Side-chain edits in a nanobody designed against a Rhodanobacter glutaredoxin

The site on this glutaredoxin, from an unclassified Rhodanobacter, posed a problem of mixed chemistry. Its helices and loops placed leucine, valine and proline beside charged and polar groups, so a binder had to cover nonpolar surface while accommodating neighbors that ordinarily face water.

Target sequence: MTLAHPLLSPQPTDAMHIVVYQSEHCPVCRRVTAELVDVCRQLDAATEVREVLAHLEQAARLGITRPPAVIVDGRLFGQGHGVSTKLRRKWLA

Starting nanobody: QVQLQESGGGLVQAGGSLRLSCAASGTSISSAIAGWYRQAPGKEREFVATITSSGVTKYADSVKGRFTISRDNAKNTVYLQMNSLKPEDTAVYYCAVLDYLRFNPGGFRLYWGQGTQVTVSS

Predicted complex (target, then binder):
Amino acid sequence: MTLAHPLLSPQPTDAMHIVVYQSEHCPVCRRVTAELVDVCRQLDAATEVREVLAHLEQAARLGITRPPAVIVDGRLFGQGHGVSTKLRRKWLA
Amino acid sequence: QVQLQESGGGLVQAGGSLRLSCAASGTSISSAIAGWYRQAPGKEREFVATITSSGVTKYADSVKGRFTISRDNAKNTVYLQMNSLKPEDTAVYYCAVLDYLRFNPGGFRLYWGQGTQVTVSS
Repeated sequence: MTLAHPLLSPQPTDAMHIVVYQSEHCPVCRRVTAELVDVCRQLDAATEVREVLAHLEQAARLGITRPPAVIVDGRLFGQGHGVSTKLRRKWLA
Repeated sequence: QVQLQESGGGLVQAGGSLRLSCAASGTSISSAIAGWYRQAPGKEREFVATITSSGVTKYADSVKGRFTISRDNAKNTVYLQMNSLKPEDTAVYYCAVLDYLRFNPGGFRLYWGQGTQVTVSS
């Protein structure tokens, strides 16, 4: 039991909100999105997955051009094939 | 140069129908994803419908059962058949084409048309 504060929200994820933008038409998106959801679950982050085509105007405003893309607290964190590794390295390494 | 030209908008009574067309030039839509989006005065542009290159369609909940997106690759044109129109459908309708290139992994290009006004009077 890692009871530093298990009944208190983990500090790094207390306010963290992660939105994953993915496309059904992106060959790597299924795998990488699954990896992202797993990382987000480990972070105990509030997580939403969006289809780019249903949110195209907002995706464009966020600078999303290479799904899958990760938005952390409303800002583009990273996008492309390696974004799950980048997220893990930043908060789970 | 890629250009998208919408047409078919106009003024129509509630309950009426319109068919929008989006003619593309400068690129083939046969391998692209196409969609319709709309923007009412004072609101953000919102999703209406998309159609994939293989013909799979998706619709916003507000238009399901009333609107039908289709494509004619030979004419390089995308359509939106709008039936049972309501005043809340009043907006500028925009065609969008997403050119997701398989030889350019990790990238897509998004093209927008100029828009066509649809006004539904009560």

All structures and binding effects described here came from computation, not measurement. Residues are numbered sequentially along each chain, without an antibody numbering scheme. Each variant was made from, and compared with, the best design up to that point, called the working design.

(1) L110D replaced a leucine in the binder's CDR3 that rested on target Leu56. With this edit in place, predicted binding was about the same, and the working design was unchanged. Asp110 still lay against Leu56. Tolerance of a charge suggested a partly exposed position where nonpolar bulk mattered little.

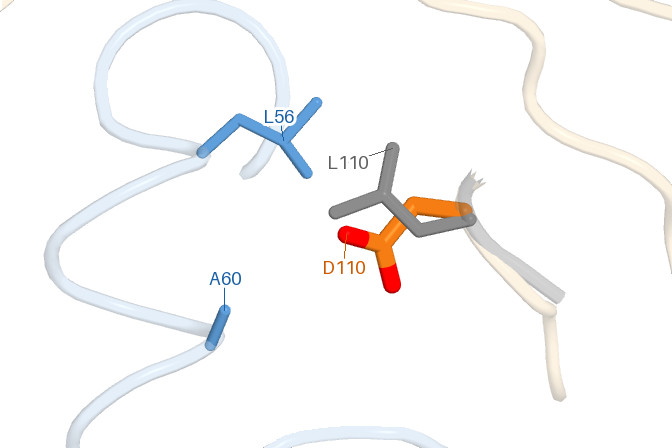
L110D beside target Leu56 and Ala60, with the old side chain gray, the new one orange and target residues blue. In every panel, a dashed line is a polar contact in that particular model; only those that persist from model to model count as bonds in the text.

(2) A96P+G106S altered two CDR3 residues: Ala96 grazed target Leu56, and Gly106 grazed target Thr65 and Arg66. The predicted advantage went to the working design. The variant could not be placed reliably on the target. Proline may have distorted the base of the loop, but neither edit was tested alone.

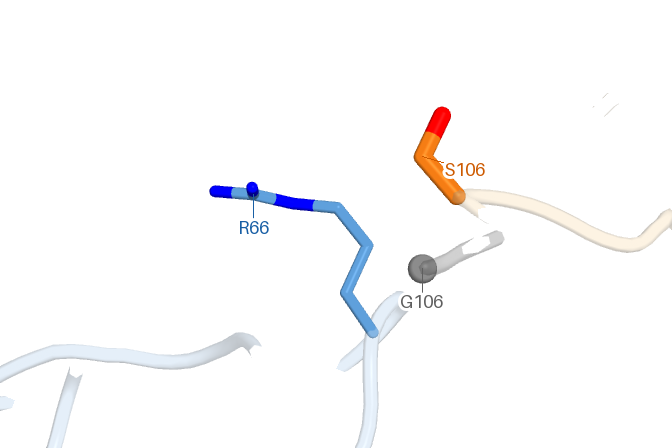
G106S near target Arg66, with the variant superposed on the earlier pose.

(3) F108Y added a hydroxyl to a CDR3 ring that packed against target Thr65 and Pro67, at a residue whose backbone hydrogen-bonded to that of Thr65. So edited, the binder was expected to bind less strongly, and the edit was dropped. Its binding geometry was uncertain. The hydroxyl may have lacked room or a partner in largely nonpolar surroundings.

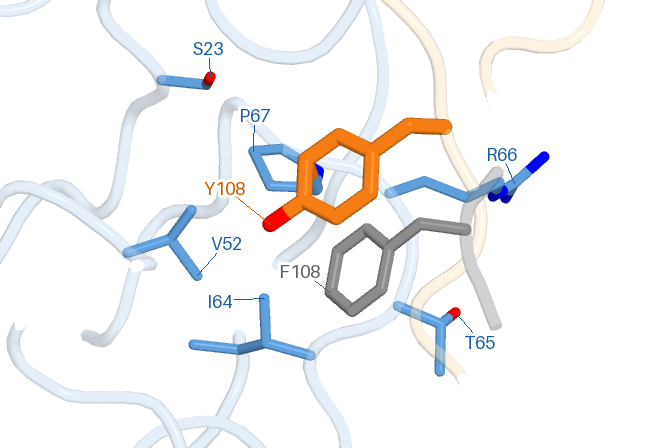
F108Y among target Ser23, Val52, Ile64, Thr65, Arg66 and Pro67.

(4) K58V removed a CDR2 lysine that formed a salt bridge with target Glu24. The result was a looser predicted binder, which was set aside. No dependable pose emerged. Short, uncharged valine could not replace the ion pair, the likely cause of the loss.

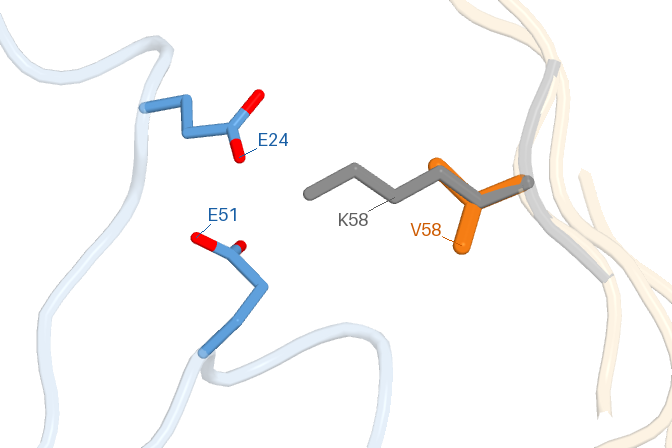
K58V near target Glu24 and Glu51, with the variant superposed on the earlier pose.

(5) I33Y enlarged a CDR1 residue that lay against target His25 and Leu53. The edit made modelled binding worse and was not kept. The variant's position was poorly defined, perhaps because a long, flat ring did not fit the space that isoleucine had occupied.

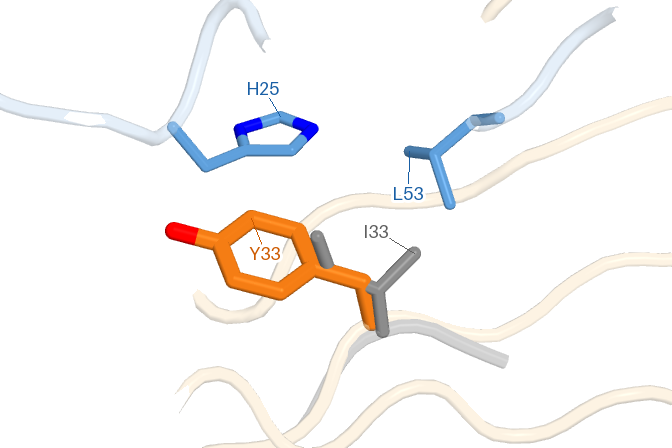
I33Y beside target His25 and Leu53.

(6) G107N introduced a side chain at a CDR3 glycine that only brushed target Thr65 and Arg66. With asparagine in place, computed binding was weaker, so glycine stayed. No convincing complex was obtained. Glycine allows backbone angles that other residues disfavor, and the loop may have needed them here.

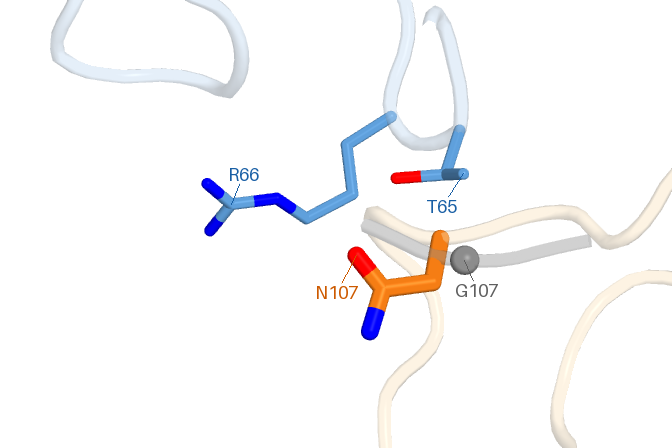
G107N beside target Thr65 and Arg66.

(7) L98I+G106Y changed two CDR3 residues: Leu98, which packed against target Leu53, and Gly106, which skirted target Thr65 and Arg66. The prediction favored the variant, which became the working design. Ile98 reached both Leu53 and Leu56, whereas Tyr106 made only glancing contact with Arg66. Binder Arg45 also gained a backbone hydrogen bond to target Glu57. Wider coverage of the leucines was a plausible benefit, although this comparison could not separate the edits.

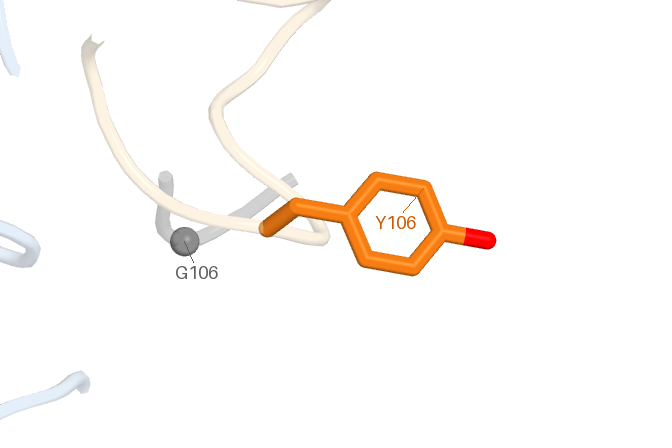
G106Y, with the previous binder superposed on the variant's pose and no target residue close enough to draw.

(8) Y100H+F108M replaced two CDR3 aromatics. Tyr100 hydrogen-bonded to target Ser23 and leaned on His25, while Phe108 covered target Val52, Thr65 and Pro67 and paired with the Thr65 backbone. This binder was expected to bind far less strongly and was discarded. It had no well-defined pose. Smaller, more polar histidine may have packed poorly, but the pair alone did not show which edit was responsible.

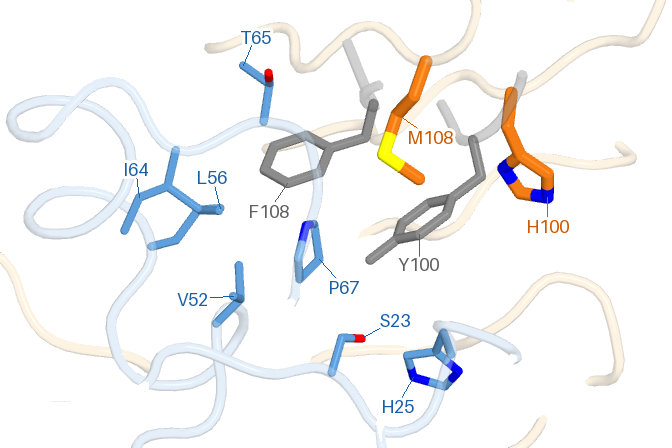
Y100H+F108M near target Ser23, His25, Val52, Thr65 and Pro67, with the variant superposed on the earlier pose.

(9) Y100F removed only the hydroxyl from the ring that lay on target His25 and hydrogen-bonded to Ser23. The result was a tighter predicted binder, adopted as the working design. Phe100 packed against target Ser23, His25 and Cys26, and binder Tyr106 now reached target Val28. Close nonpolar packing here appeared to be worth more than the hydrogen bond.

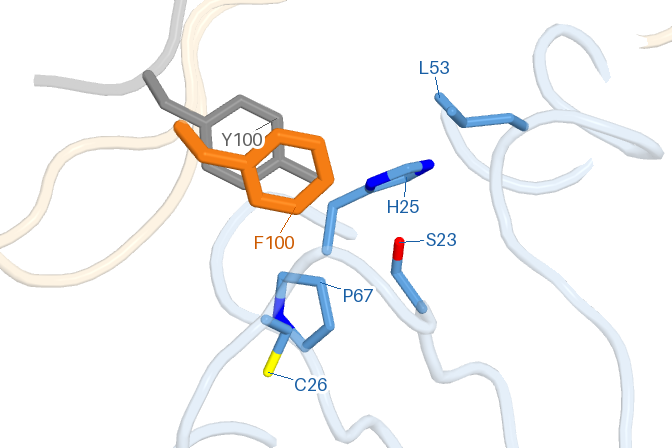
Y100F among target Ser23, His25, Cys26, Leu53 and Pro67.

(10) G107L returned to the glycine that lightly touched target Thr65 and Arg66. The edit worsened modelled binding and was rejected. Leu107 did pack against both residues, so added contact was not sufficient. With polar and nonpolar replacements both disfavored, a backbone preference for glycine seemed likely.

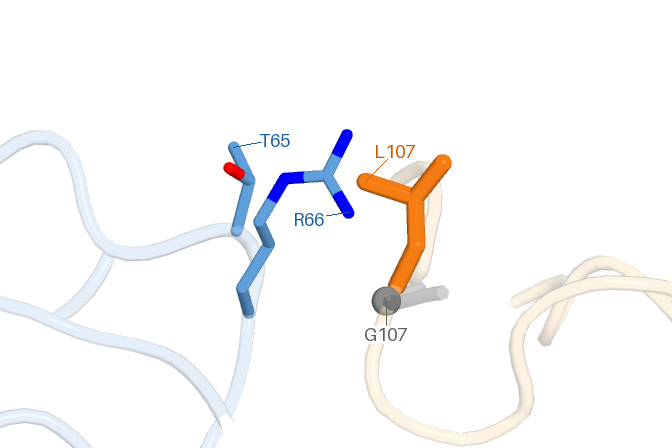
G107L beside target Thr65 and Arg66.

(11) I98R put a charge where isoleucine contacted target Leu53 and Leu56. With arginine in place, predicted binding was far weaker, and Ile98 was retained. The variant could not be located with confidence. Burying a long, charged side chain against two leucines probably cost hydration that nothing repaid.

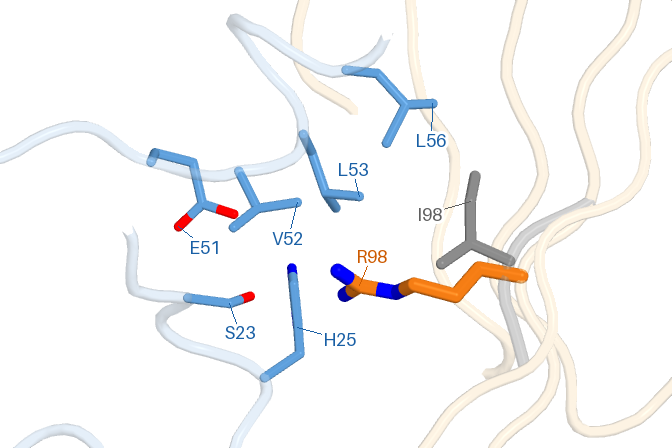
I98R near target Val52, Leu53 and Leu56, with the variant superposed on the earlier pose.

(12) N104R changed a CDR3 residue that had no persistent contact with the target. The computed advantage went to the variant, which became the working design. Arg104 made no persistent contact either, so its contacts did not explain the gain.

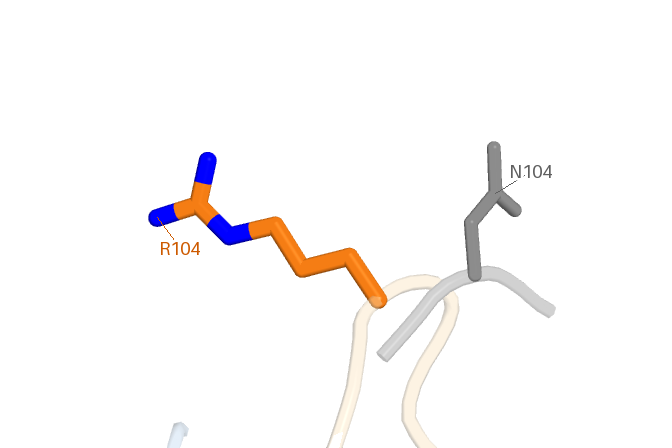
N104R, with no target residue close enough to draw.

(13) L110V shortened the side chain resting on target Leu56. So edited, the binder was expected to bind about as strongly, and leucine stayed. Val110 kept the contact, although binder Arg45 lost its backbone hydrogen bond to target Glu57 and binder Ile98 lost touch with Leu56. Position 110 again seemed permissive.

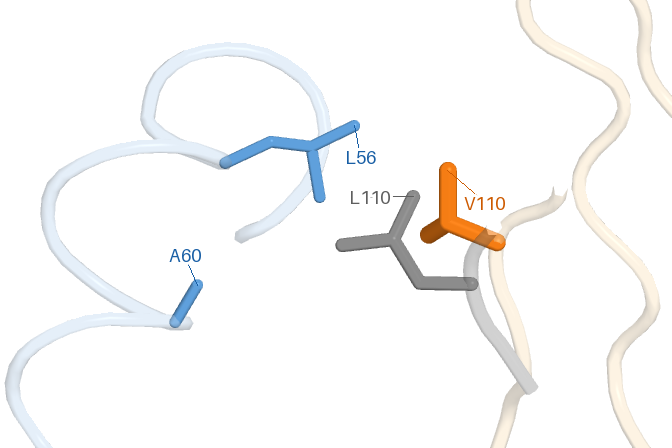
L110V beside target Leu56 and Ala60.

(14) S53A+G107L combined an edit at CDR2 Ser53, which had no regular target contact, with one at Gly107, now grazing target Thr65, Arg66 and Pro67. The result was a far looser predicted binder and was not pursued. Ala53 remained clear of the target, Leu107 packed on Thr65, and binder Tyr106 picked up target His81. G107L had been unfavorable alone and probably contributed, but the share of S53A was unknown.

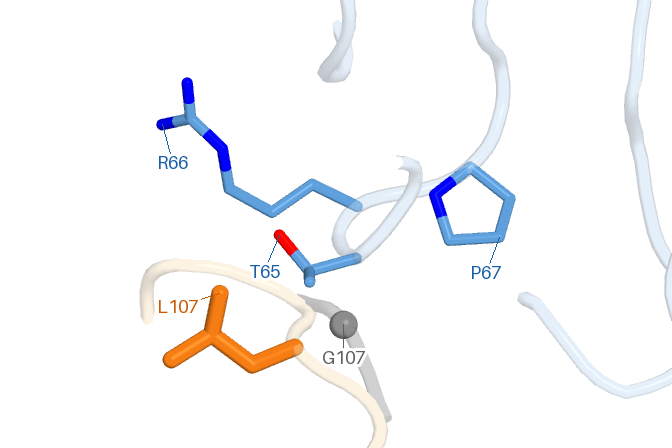
G107L beside target Thr65, Arg66 and Pro67.

(15) Y106G restored the original glycine. By this stage Tyr106 packed against target Pro27 and Val28 and made a backbone hydrogen bond to Arg66. The reversion made modelled binding worse, so tyrosine stayed. Gly106 merely skimmed target Thr65, Arg66 and Pro67. This isolated a benefit of tyrosine in the working design, probably from covering the nonpolar proline and valine.

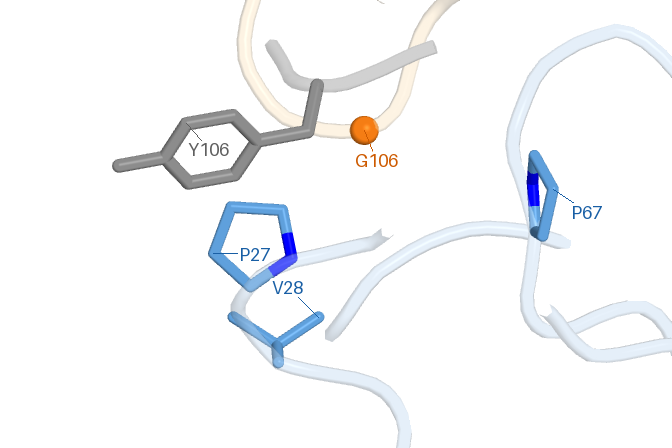
Y106G near target Pro27, Val28 and Pro67.

(16) I98L undid the other edit of variant 7, at the residue contacting target Leu53 and Leu56. With leucine back in place, predicted binding was weaker, and isoleucine was kept. Leu98 touched both leucines, but binder Phe100 lost a contact it had acquired with Leu53. Isoleucine's branching close to the backbone may have helped position that nearby ring.

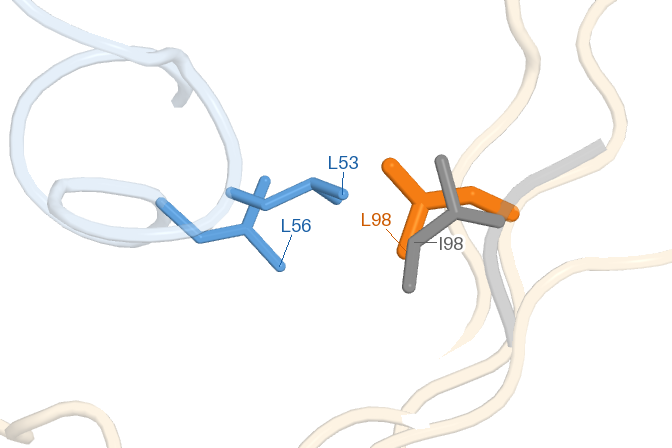
I98L beside target Leu53 and Leu56.

(17) F108R substituted a charged side chain for the ring on target Val52, Thr65 and Pro67. The prediction favored the working design by a wide margin. No trustworthy pose was found. The guanidinium group was presumably ill suited to this nonpolar patch, and target Arg66 may have added repulsion.

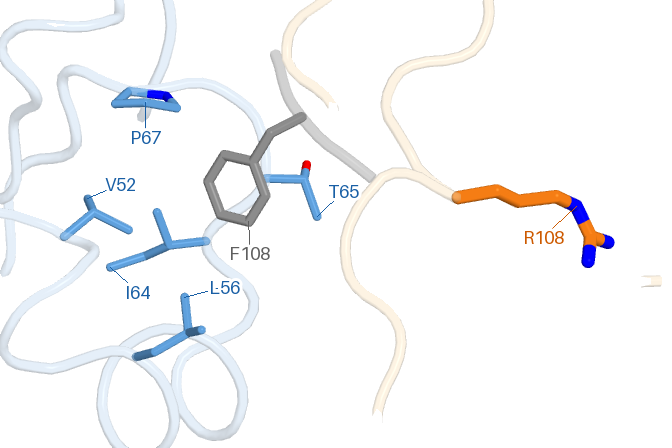
F108R near target Val52, Leu56, Ile64, Thr65 and Pro67, with the variant superposed on the earlier pose.

(18) F108M exchanged the same ring, this time alone, for a flexible nonpolar chain. The edited binder was expected to bind about as strongly, and Phe108 stayed. Met108 kept the packing on target Val52 and Pro67 and the Thr65 backbone bond. Binder Arg102 gained contact with target Pro27, while binder Tyr106 packed on target Arg66 and hydrogen-bonded to the Pro67 backbone. Aromaticity thus seemed dispensable, which pointed toward Y100H as the liability in variant 8, although the background had since changed.

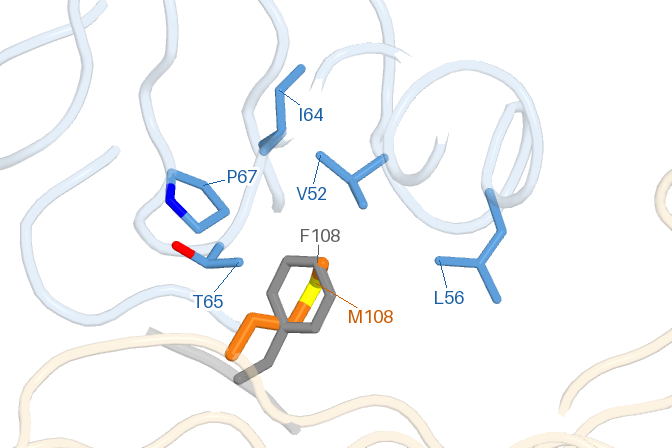
F108M among target Val52, Leu56, Ile64, Thr65 and Pro67.

(19) F108A reduced the side chain covering target Val52, Thr65 and Pro67 to a methyl group. The result was a far looser predicted binder, and the edit was rejected. The pose shifted: Ala108 packed on Pro67 and bonded to its backbone instead of that of Thr65. Binder Phe47, Ile98 and Tyr106 lost target Ala54, Leu56 and Pro27, respectively. Binder Leu101 and Tyr106 gained target Pro27 and His81, but binder Arg109 approached the like charge of target Arg66. Bulk at position 108 apparently held the interface in register.

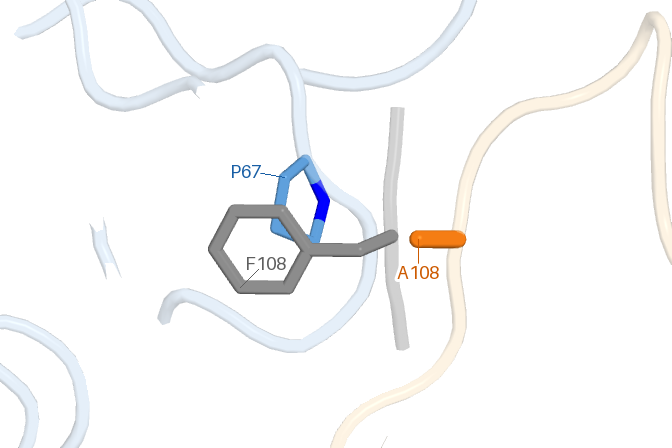
F108A beside target Pro67, with the previous binder superposed on the variant's pose.

The best design overall was variant 12, carrying L98I+Y100F+N104R+G106Y. Its predicted binding was far better than that of the starting nanobody, and its interface was modelled with moderate confidence.

Final nanobody: QVQLQESGGGLVQAGGSLRLSCAASGTSISSAIAGWYRQAPGKEREFVATITSSGVTKYADSVKGRFTISRDNAKNTVYLQMNSLKPEDTAVYYCAVIDFLRFRPYGFRLYWGQGTQVTVSS

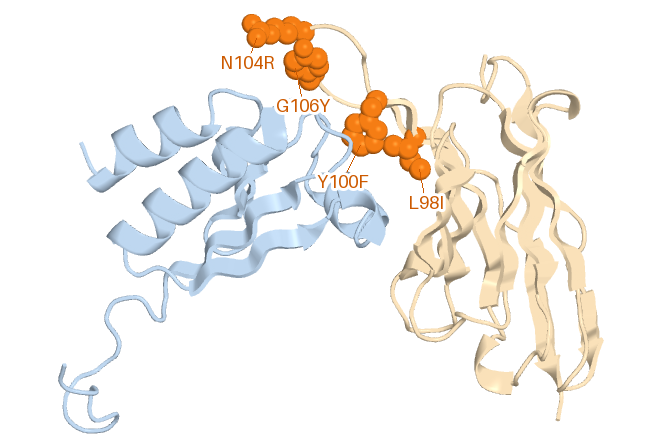
The final complex, with the target pale blue, the binder pale orange and side chains that differ from the start as orange spheres.

Overall, the predictions favored well-fitted nonpolar packing from CDR3. Binder position 108 called for a large nonpolar side chain, phenylalanine or methionine, over target Val52 and Pro67, with its backbone paired to Thr65. Isoleucine was preferred at 98 against target Leu53 and Leu56, phenylalanine at 100 against Ser23, His25, Cys26 and Leu53, and tyrosine at 106 against Pro27 and Val28. Arginine was favored at 104 for reasons that remained unclear, while 110 tolerated leucine, valine or aspartate.

Outside CDR3, the predictions favored keeping binder Ile33 on target His25 and Leu53, and binder Lys58 paired with target Glu24. The framework supplied further contacts, none tested by editing: binder Tyr37, Phe47 and Trp112 lay along target Leu53, Ala54 and Leu56, and binder Glu44 and Arg45 formed salt bridges with target Arg61 and Glu57, respectively. The choices that the predictions advised against were arginine at binder positions 98 or 108, a ring hydroxyl at 100 or 108, a very small residue at 108, a bulky ring at 33, and replacement of Gly107.